The target is a protein from Xanthomonadaceae bacteria that contains a co-chaperone DjlA N-terminal domain. The site lies near its C-terminal end, on helices and an adjoining loop that mix charged and hydrophobic side chains.

Target sequence: MMDVPNCLLKAIRDYRAQHALPQPFSECLDRLEAQGFSLLREPAASDRGVRWHAAGFVVHYVALALDDHRVSEREMGNILALKRIYRLDEGDLLALQRQAIADLLRLETAKLLADERVDDLELMHQADLQRALGLGYDEYLRLTRDSIRPVVEQMLEEARGGSGQRQDEIIRRLQALQTVLRVDRATMTAIWPD

The binder is a nanobody, numbered sequentially along its chain, and it starts as: QVQLVESGGGLVQPGGSLRLSCAASGFTISSRDMSWVRQAPGEGFEWVSSILFDGSTLDGDSAKGRFTTSRDDAKNTLYLQMSNLQPEDTGVYYCATTFILWDIFDIFSWGQGTQVTVSS

Predicted starting complex, target first:
């Protein structure tokens, strides 16, 4: 892969555009832009503000690397390299950037729900996300549930308001989620009114 | 047009058994989550049990080890086998097409219900 691939350059440009960066992290991005994945370690990696932004940047890079709902072996290696450059250990992304991860999961689930097919490929996409973001399976399920509940509820409202083929199409997409995200029996104890 | 018709209810003594049936038409029963829901006199609705489109089953607290939900795809029929019935099980039992995910439970169609009465 290219030393400074389009994905990395886009991630840097996006992150600068979306955030008011403290100078230490702006300088980190300058070094990353100049050296790409040849950068071995970020000298400022122990700075607390740098760590917070570095974690956010890695989450954004993961979002860009998910092209076609997959993370290639090469892009997974790049994600791991970024984590090494910024000294981000397992669990650090979640500890520092919970909201960014939740936003990513919501957006990726919305894309999956637009897909008319559910197959083993979607299961692989979720394993890639867990690995790239350093999430355990239970953490992934909890975050996905919380982040996509409004989308699921909106789809259910549309299904209740529709009928026939439209209703069937919406339910089929939601059933794809049942297959992937599993019903949590521990929460099914309430009486449900109409 | 989706239609659900329950049958098999009746009067039974405590400790007795009943099997409820729900004949479905207008859709293939295995294409949807199906649920049994009941309503005791003067009370709200209570989820009893479900069978998901993939064949897996979920049981509510009231069904714990006493009720079994099944379906016969060839007959397009849902069943609820109830055993060790108690007076608290008295109510109208409804078959429904539902959607279940996490703690979300949604109902799209209902049958008219069948009365189950447990008394001595």
């Amino acid at each position: 892969m290219m030393d400074v691939p389009n994905c990395l350059l886009k991630a840097i440009r996006d992150y600068r555009a979306q955030h008011a960066l403290p100078q230490p992290f702006s300088e980190c991005l300058d070094r990353l832009e100049a050296q790409g994945f040849s950068l071995l370690r970020e000298p400022a990696a122990s700075d607390r503000g740098v760590r917070w932004h570095a974690a956010g940047f890695v989450v954004h890079y993961v979002a860009l690397a998910l092209d076609d709902h997959r993370v290639s072996e090469r892009e997974m290696g790049n994600i791991l390299a970024l984590k090494r450059i910024y000294r981000l250990d397992e669990g650090d992304l979640l500890a520092l950037q919970r909201q960014a991860i939740a936003d990513l999961l919501r957006l990726e689930t919305a894309k999956l729900l637009a897909d008319e097919r559910v197959d083993d490929l979607e299961l692989m996409h979720q394993a890639d996300l867990q690995r790239a973001l350093g999430l355990g399976y239970d953490e992934y399920l909890r975050l996905t549930r919380d982040s996509i509940r409004p989308v699921v509820e909106q789809m259910l409202e549309e299904a209740r308001g529709g009928s026939g083929q439209r209703q069937d199409e919406i339910i089929r997409r939601l059933q794809a989620l049942q297959t992937v995200l599993r019903v949590d029996r521990a929460t099914m104890t309430a009486i449900w009114p109409d | 047009q989706v239609q659900l018709v329950e049958s098999g209810g009746g009067l039974v003594q405590p400790g007795g058994s009943l099997r409820l049936s729900c004949a479905a038409s207008g859709f293939t029963i295995s294409s949807r989550d199906m649920s049994w829901v009941r309503q005791a006199p003067g009370e709200g609705f209570e989820w009893v049990s479900s069978i998901l489109f993939d064949g897996s089953t979920l049981d509510g607290d009231s069904a714990k080890g006493r009720f079994t939900t099944s379906r016969d795809d060839a007959k397009n029929t849902l069943y609820l086998q109830m055993s060790n019935l108690q007076p608290e099980d008295t109510g109208v039992y409804y078959c429904a097409t539902t959607f279940i995910l996490w703690d979300i439970f949604d109902i799209f169609s209902w049958g008219q219900g069948t009365q189950v009465t447990v008394s001595s």

All structures and binding changes here come from computer prediction, not lab measurement. Each trial alters the parent sequence, meaning the best design so far. Changes always refer to binder residues.

Trial 1 combines F53→I in CDR2 with L101→I and F105→Y in CDR3, and the model expects binding to fall. In the parent, these residues rest against the target's Q175 and Q178; V152, L177 and Q178; and M188 and W192, respectively. The variant cannot be placed reliably, so the cause is unclear.

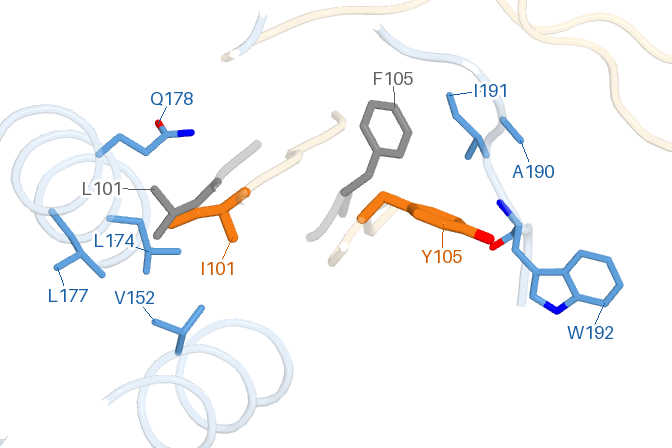
L101→I and F105→Y near target L177, Q178 and W192, with old side chains gray, new ones orange and target residues blue. Throughout, dashed lines are the polar contacts of just the one model drawn; some don't hold up in repeat predictions, and the text doesn't count them.

In trial 2, the binder with D103→E in CDR3 should bind less avidly than the parent. The longer acid keeps the salt bridge to target R149 but loses contact with T187, so the shorter aspartate may simply fit better.

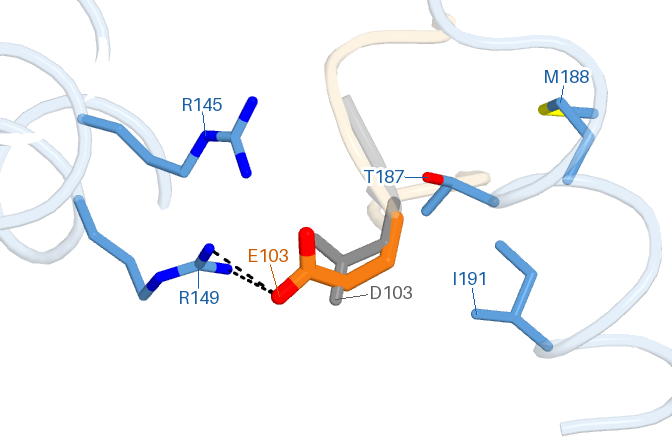
D103→E near target R149 and T187.

Trial 3 pairs CDR2's T57→W and D59→K with F105→K, making predicted binding much weaker. No dependable pose emerges. T57 had a backbone hydrogen bond to target R185, while D59 had no steady partner. Lysine probably suits F105's hydrophobic spot on M188 and W192 poorly, but it is not tested alone.

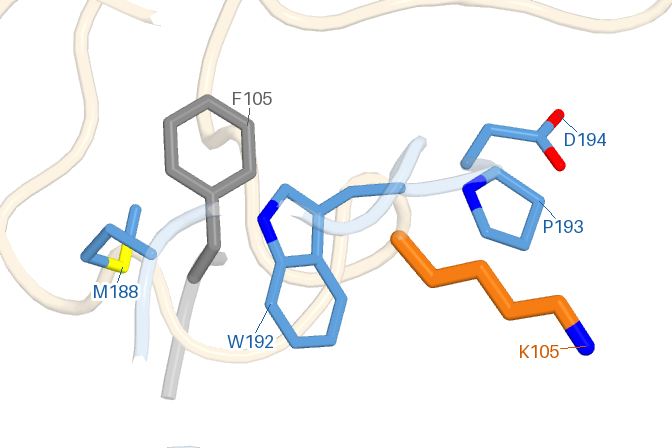
F105→K overlaid on the parent's pose, near target M188 and W192.

Introducing R32→Y into CDR1 in trial 4 is predicted to leave binding about intact. A salt bridge to target D168 and packing on I171 give way to hydrogen bonds with Q167 and D168, apparently an even trade. The parent is kept.

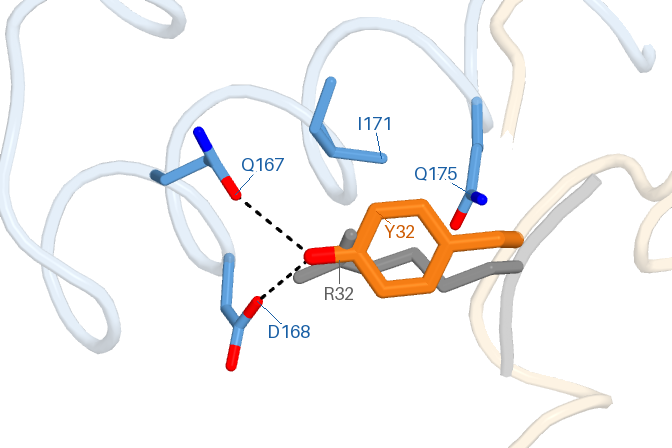
R32→Y near target Q167, D168 and I171.

With F99→H in CDR3, trial 5 is expected to engage the target far worse than the parent. The phenylalanine lies against target L156, L174 and Q178, and the histidine variant finds no convincing placement. A smaller, more polar ring likely makes a poor partner for those leucines.

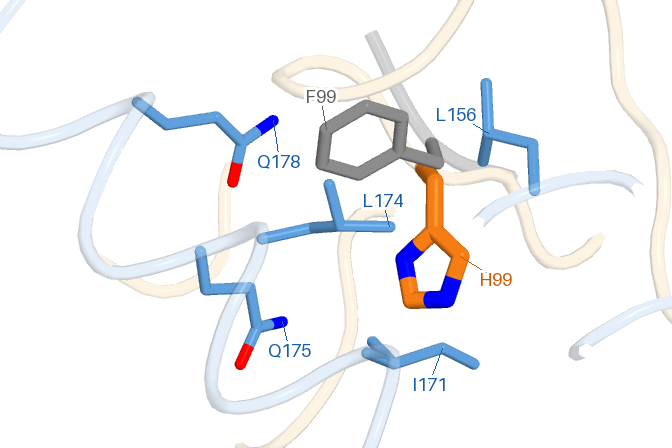
F99→H overlaid on the parent's pose, near target L156, L174 and Q178.

After S31→I and R32→Y in CDR1 plus F53→S, the predicted affinity in trial 6 is higher. I31 keeps serine's backbone hydrogen bond to target Q175 and adds packing against D168, I171 and R172. Y32 hydrogen-bonds to Q167 and D168, while S53 still touches Q175 but lets go of Q178. Since tyrosine alone was neutral, isoleucine's extra coverage is a plausible contributor. All three changes enter the parent sequence.

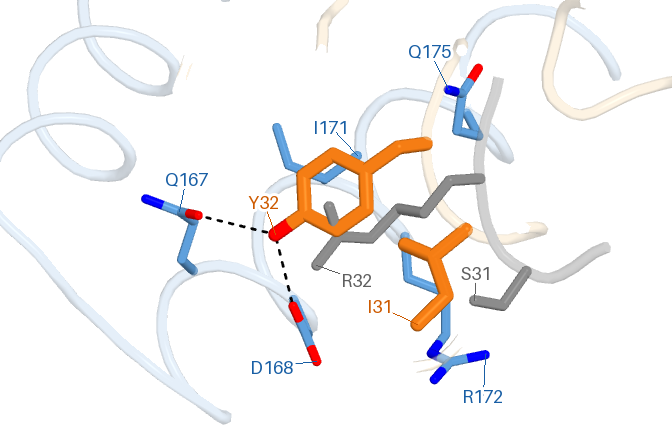
S31→I and R32→Y near target Q167, D168, I171, R172 and Q175.

For trial 7's Y32→F, with S53→G and L58→G in CDR2, the model expects binding to drop sharply. Lacking a hydroxyl, F32 loses the hydrogen bonds to target Q167 and D168 and only rests on I171. The glycines merely graze Q175 and M188, where their predecessors packed. Any of these losses could matter.

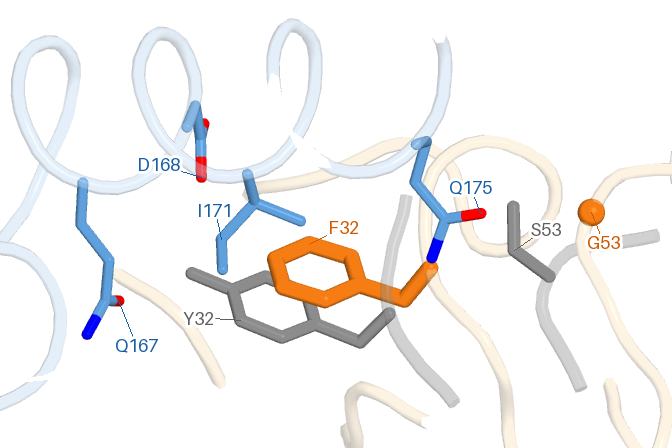
Y32→F and S53→G near target Q167, D168, I171 and Q175.

The binder with D106→E in CDR3, trial 8, should bind about as avidly as the parent. Glutamate preserves the salt bridge to target R160 and adds packing on L156 and R160, without evident benefit. The change is not retained.

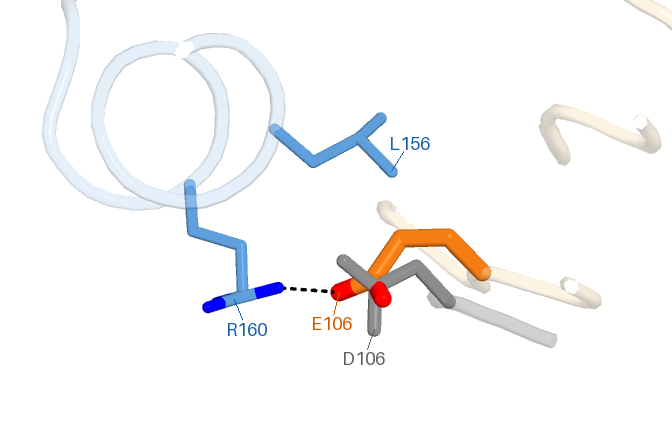
D106→E near target L156 and R160.

Trial 9 joins D54→E and S56→I in CDR2 to D106→E, and predicted binding is little different. Previously unengaged, position 54 now forms a salt bridge with target R185. Position 56 stays free, and E106 behaves as before. Binder S53 and F108 lose packing on Q175 and R160, perhaps offsetting the gains. The parent stands.

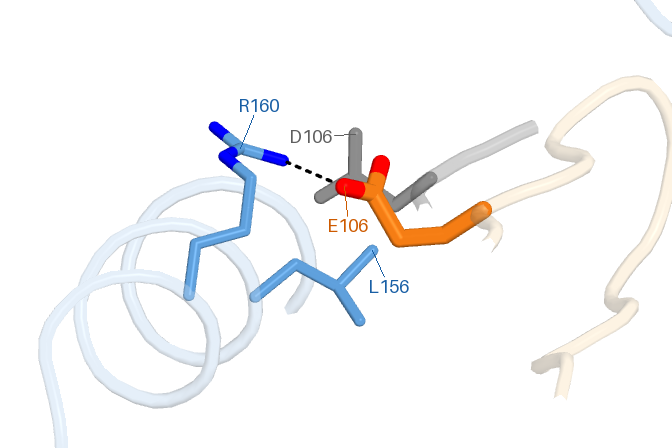
D106→E beside target L156 and R160.

Introducing D54→E alone in trial 10 should leave binding essentially intact. Neither acid makes steady contact with the target here, and the parent stays.

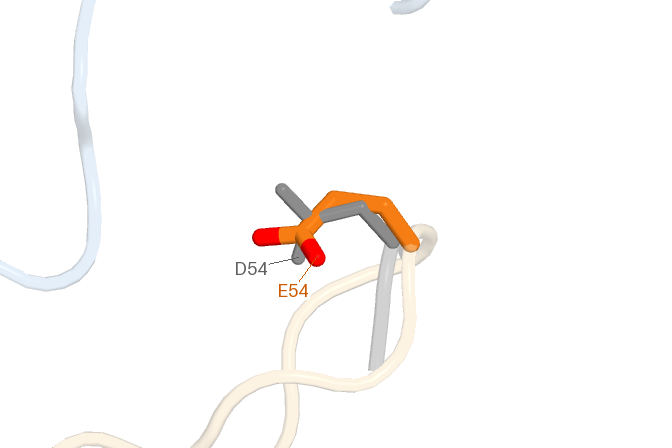
D54→E, with no target residue close enough to draw.

With Y32→W, L58→P and CDR3's F108→I in place, trial 11 is predicted to engage the target much less well. W32 touches target I171 but loses tyrosine's hydrogen bonds, and P58 keeps contact with M188. F108 had spanned A159, R160, Q167 and I171, whereas isoleucine reaches only L156. Both aromatic replacements are reasonable suspects.

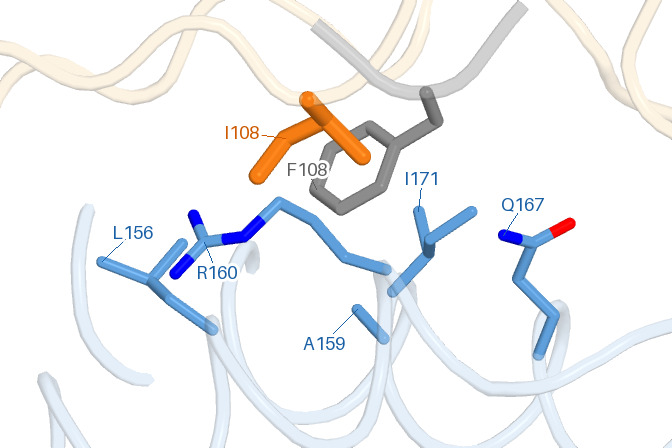
F108→I near target L156, A159, R160, Q167 and I171.

After L101→R, I104→P and F108→W, all in CDR3, trial 12's computed affinity is far lower. L101 had packed on target Q178 and V183, I104 on R149 and L156, and F108 on its broad patch. The new pose is too uncertain to read, though added charge, a constrained backbone or extra bulk could each disturb the loop.

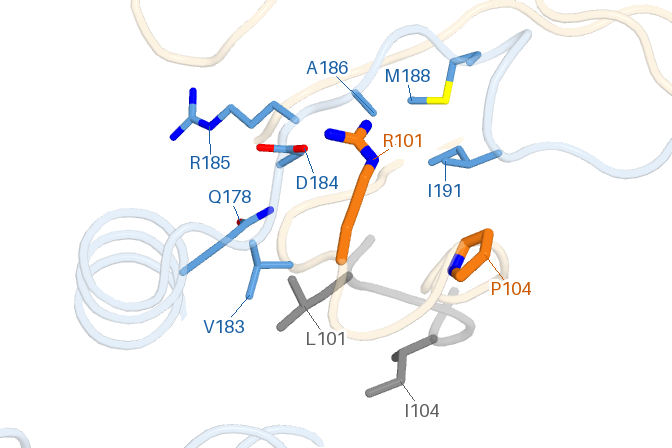
L101→R and I104→P, with target Q178, V183 and R185.

For L58→V, F99→W and F108→I in trial 13, the model expects a steep fall in binding. V58 hardly reaches target M188. W99 keeps L156 and L174 and gains V152, but gives up I171 and Q175, while I108 loses A159. All three remain hydrophobic, suggesting that shape matters too.

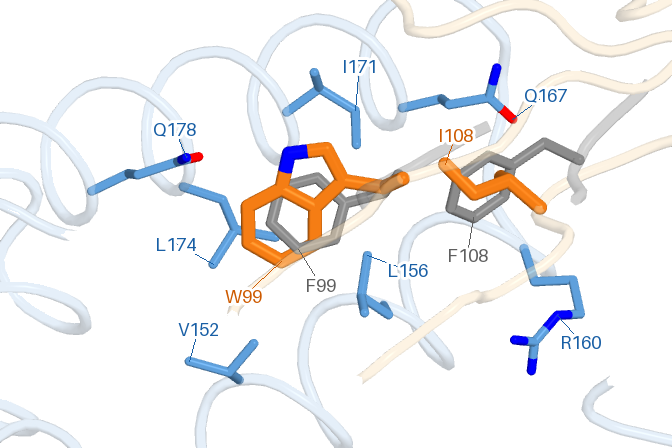
F99→W and F108→I near target V152, L156, R160, I171 and L174.

In trial 14, the binder with Y32→D, L52→V in CDR2 and I100→V in CDR3 should bind far less avidly. No trustworthy pose results. The valines shorten side chains that lay on target R185 and M188, and aspartate replaces a hydrogen-bond donor to D168 with a like charge, which may be repelled.

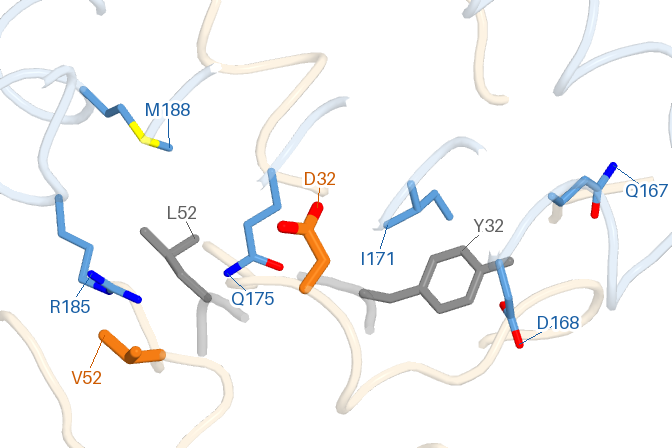
Y32→D and L52→V near target Q167, D168 and R185.

Trial 15's Y32→K, L52→Y and F105→L make modelled binding much weaker. K32 forms a salt bridge with target D168 but drops Q167 and I171, and neighboring binder I31 loses I171 and R172. Y52 still meets R185, and L105 keeps W192 while adding M188. A looser CDR1 is one possible cause.

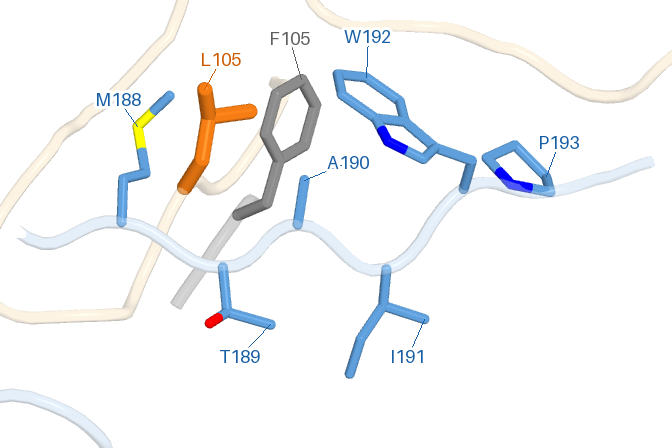
F105→L near target M188 and W192.

Introducing S56→I, L101→T and D106→E in trial 16 is predicted to raise binding. I56 now packs on target A186, and E106 again meets L156 and R160. T101 replaces leucine's packing on Q178 and V183 with a hydrogen bond to Q178, and binder W102 gains one to R145's backbone. The other two changes appeared in a neutral trial, so suspicion falls on threonine, whose hydroxyl suits a glutamine amide. All three are carried forward.

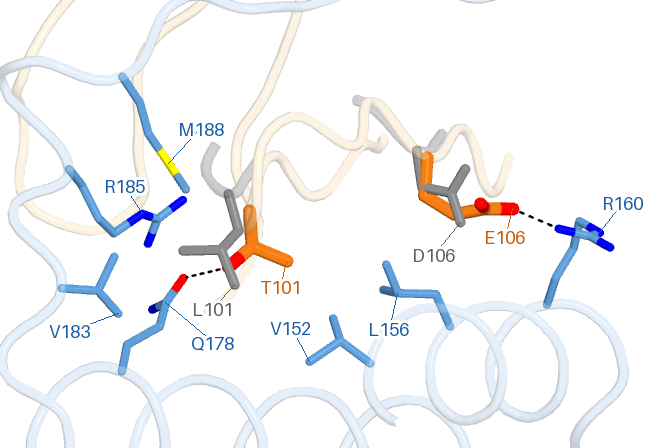
L101→T and D106→E near target L156, R160, Q178 and V183.

With D54→E added to this parent, trial 17 is expected to engage the target better, and the change is kept. Where aspartate had no steady partner, glutamate forms a salt bridge with target R185, which binder S53 now hydrogen-bonds as well. The same change was neutral in trial 10, so its value depends on context. This sequence differs from trial 9's only by L101→T, which supports a role for threonine.

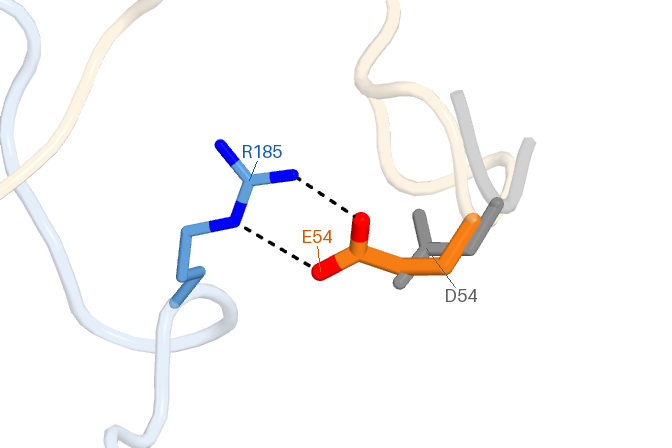
D54→E near target R185.

After F108→S in trial 18, the predicted affinity is far lower, and the binder has no well-defined pose. Serine is probably too small to replace the ring's coverage of target A159, R160, Q167 and I171.

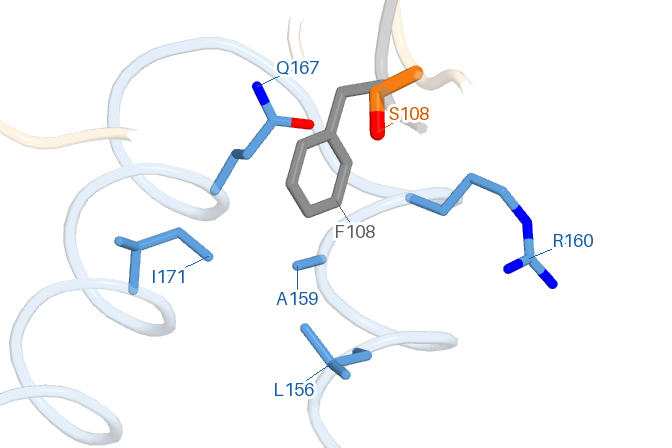
F108→S overlaid on the parent's pose, near target A159, R160, Q167 and I171.

The best design overall is trial 17's, carrying S31→I, R32→Y, F53→S, D54→E, S56→I, L101→T and D106→E. It has a confidently modelled interface and is predicted to bind far better than the starting nanobody.

Final sequence: QVQLVESGGGLVQPGGSLRLSCAASGFTISIYDMSWVRQAPGEGFEWVSSILSEGITLDGDSAKGRFTTSRDDAKNTLYLQMSNLQPEDTGVYYCATTFITWDIFEIFSWGQGTQVTVSS

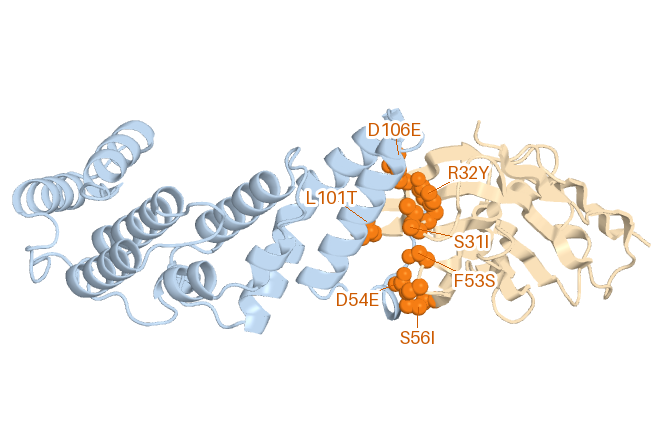
The final complex, with the target pale blue, the binder pale orange and changed side chains as orange spheres.

For this target, the predictions favor a CDR3 rich in aromatic rings. Binder F99 covers target L156, I171 and L174, and F108 covers the patch from A159 to I171. The clearest things to avoid are histidine at 99 and serine at 108. Binder W102, never varied, lies among target I148, V152, L177 and L181, while F105 rests on I191, W192 and P193.

Around that core, the predictions favor polar groups matched to target partners: tyrosine at 32 for Q167 and D168, threonine at 101 for Q178, and serine at 53 with glutamate at 54 for R185. Either acid serves at 106 opposite R160, while aspartate is preferred at 103. Isoleucines at 31 and 56 add packing, though neither was tested alone. Variants with phenylalanine, tryptophan, aspartate or lysine at 32, or with new positive charge in CDR3, all fared poorly in the model, but always alongside other changes.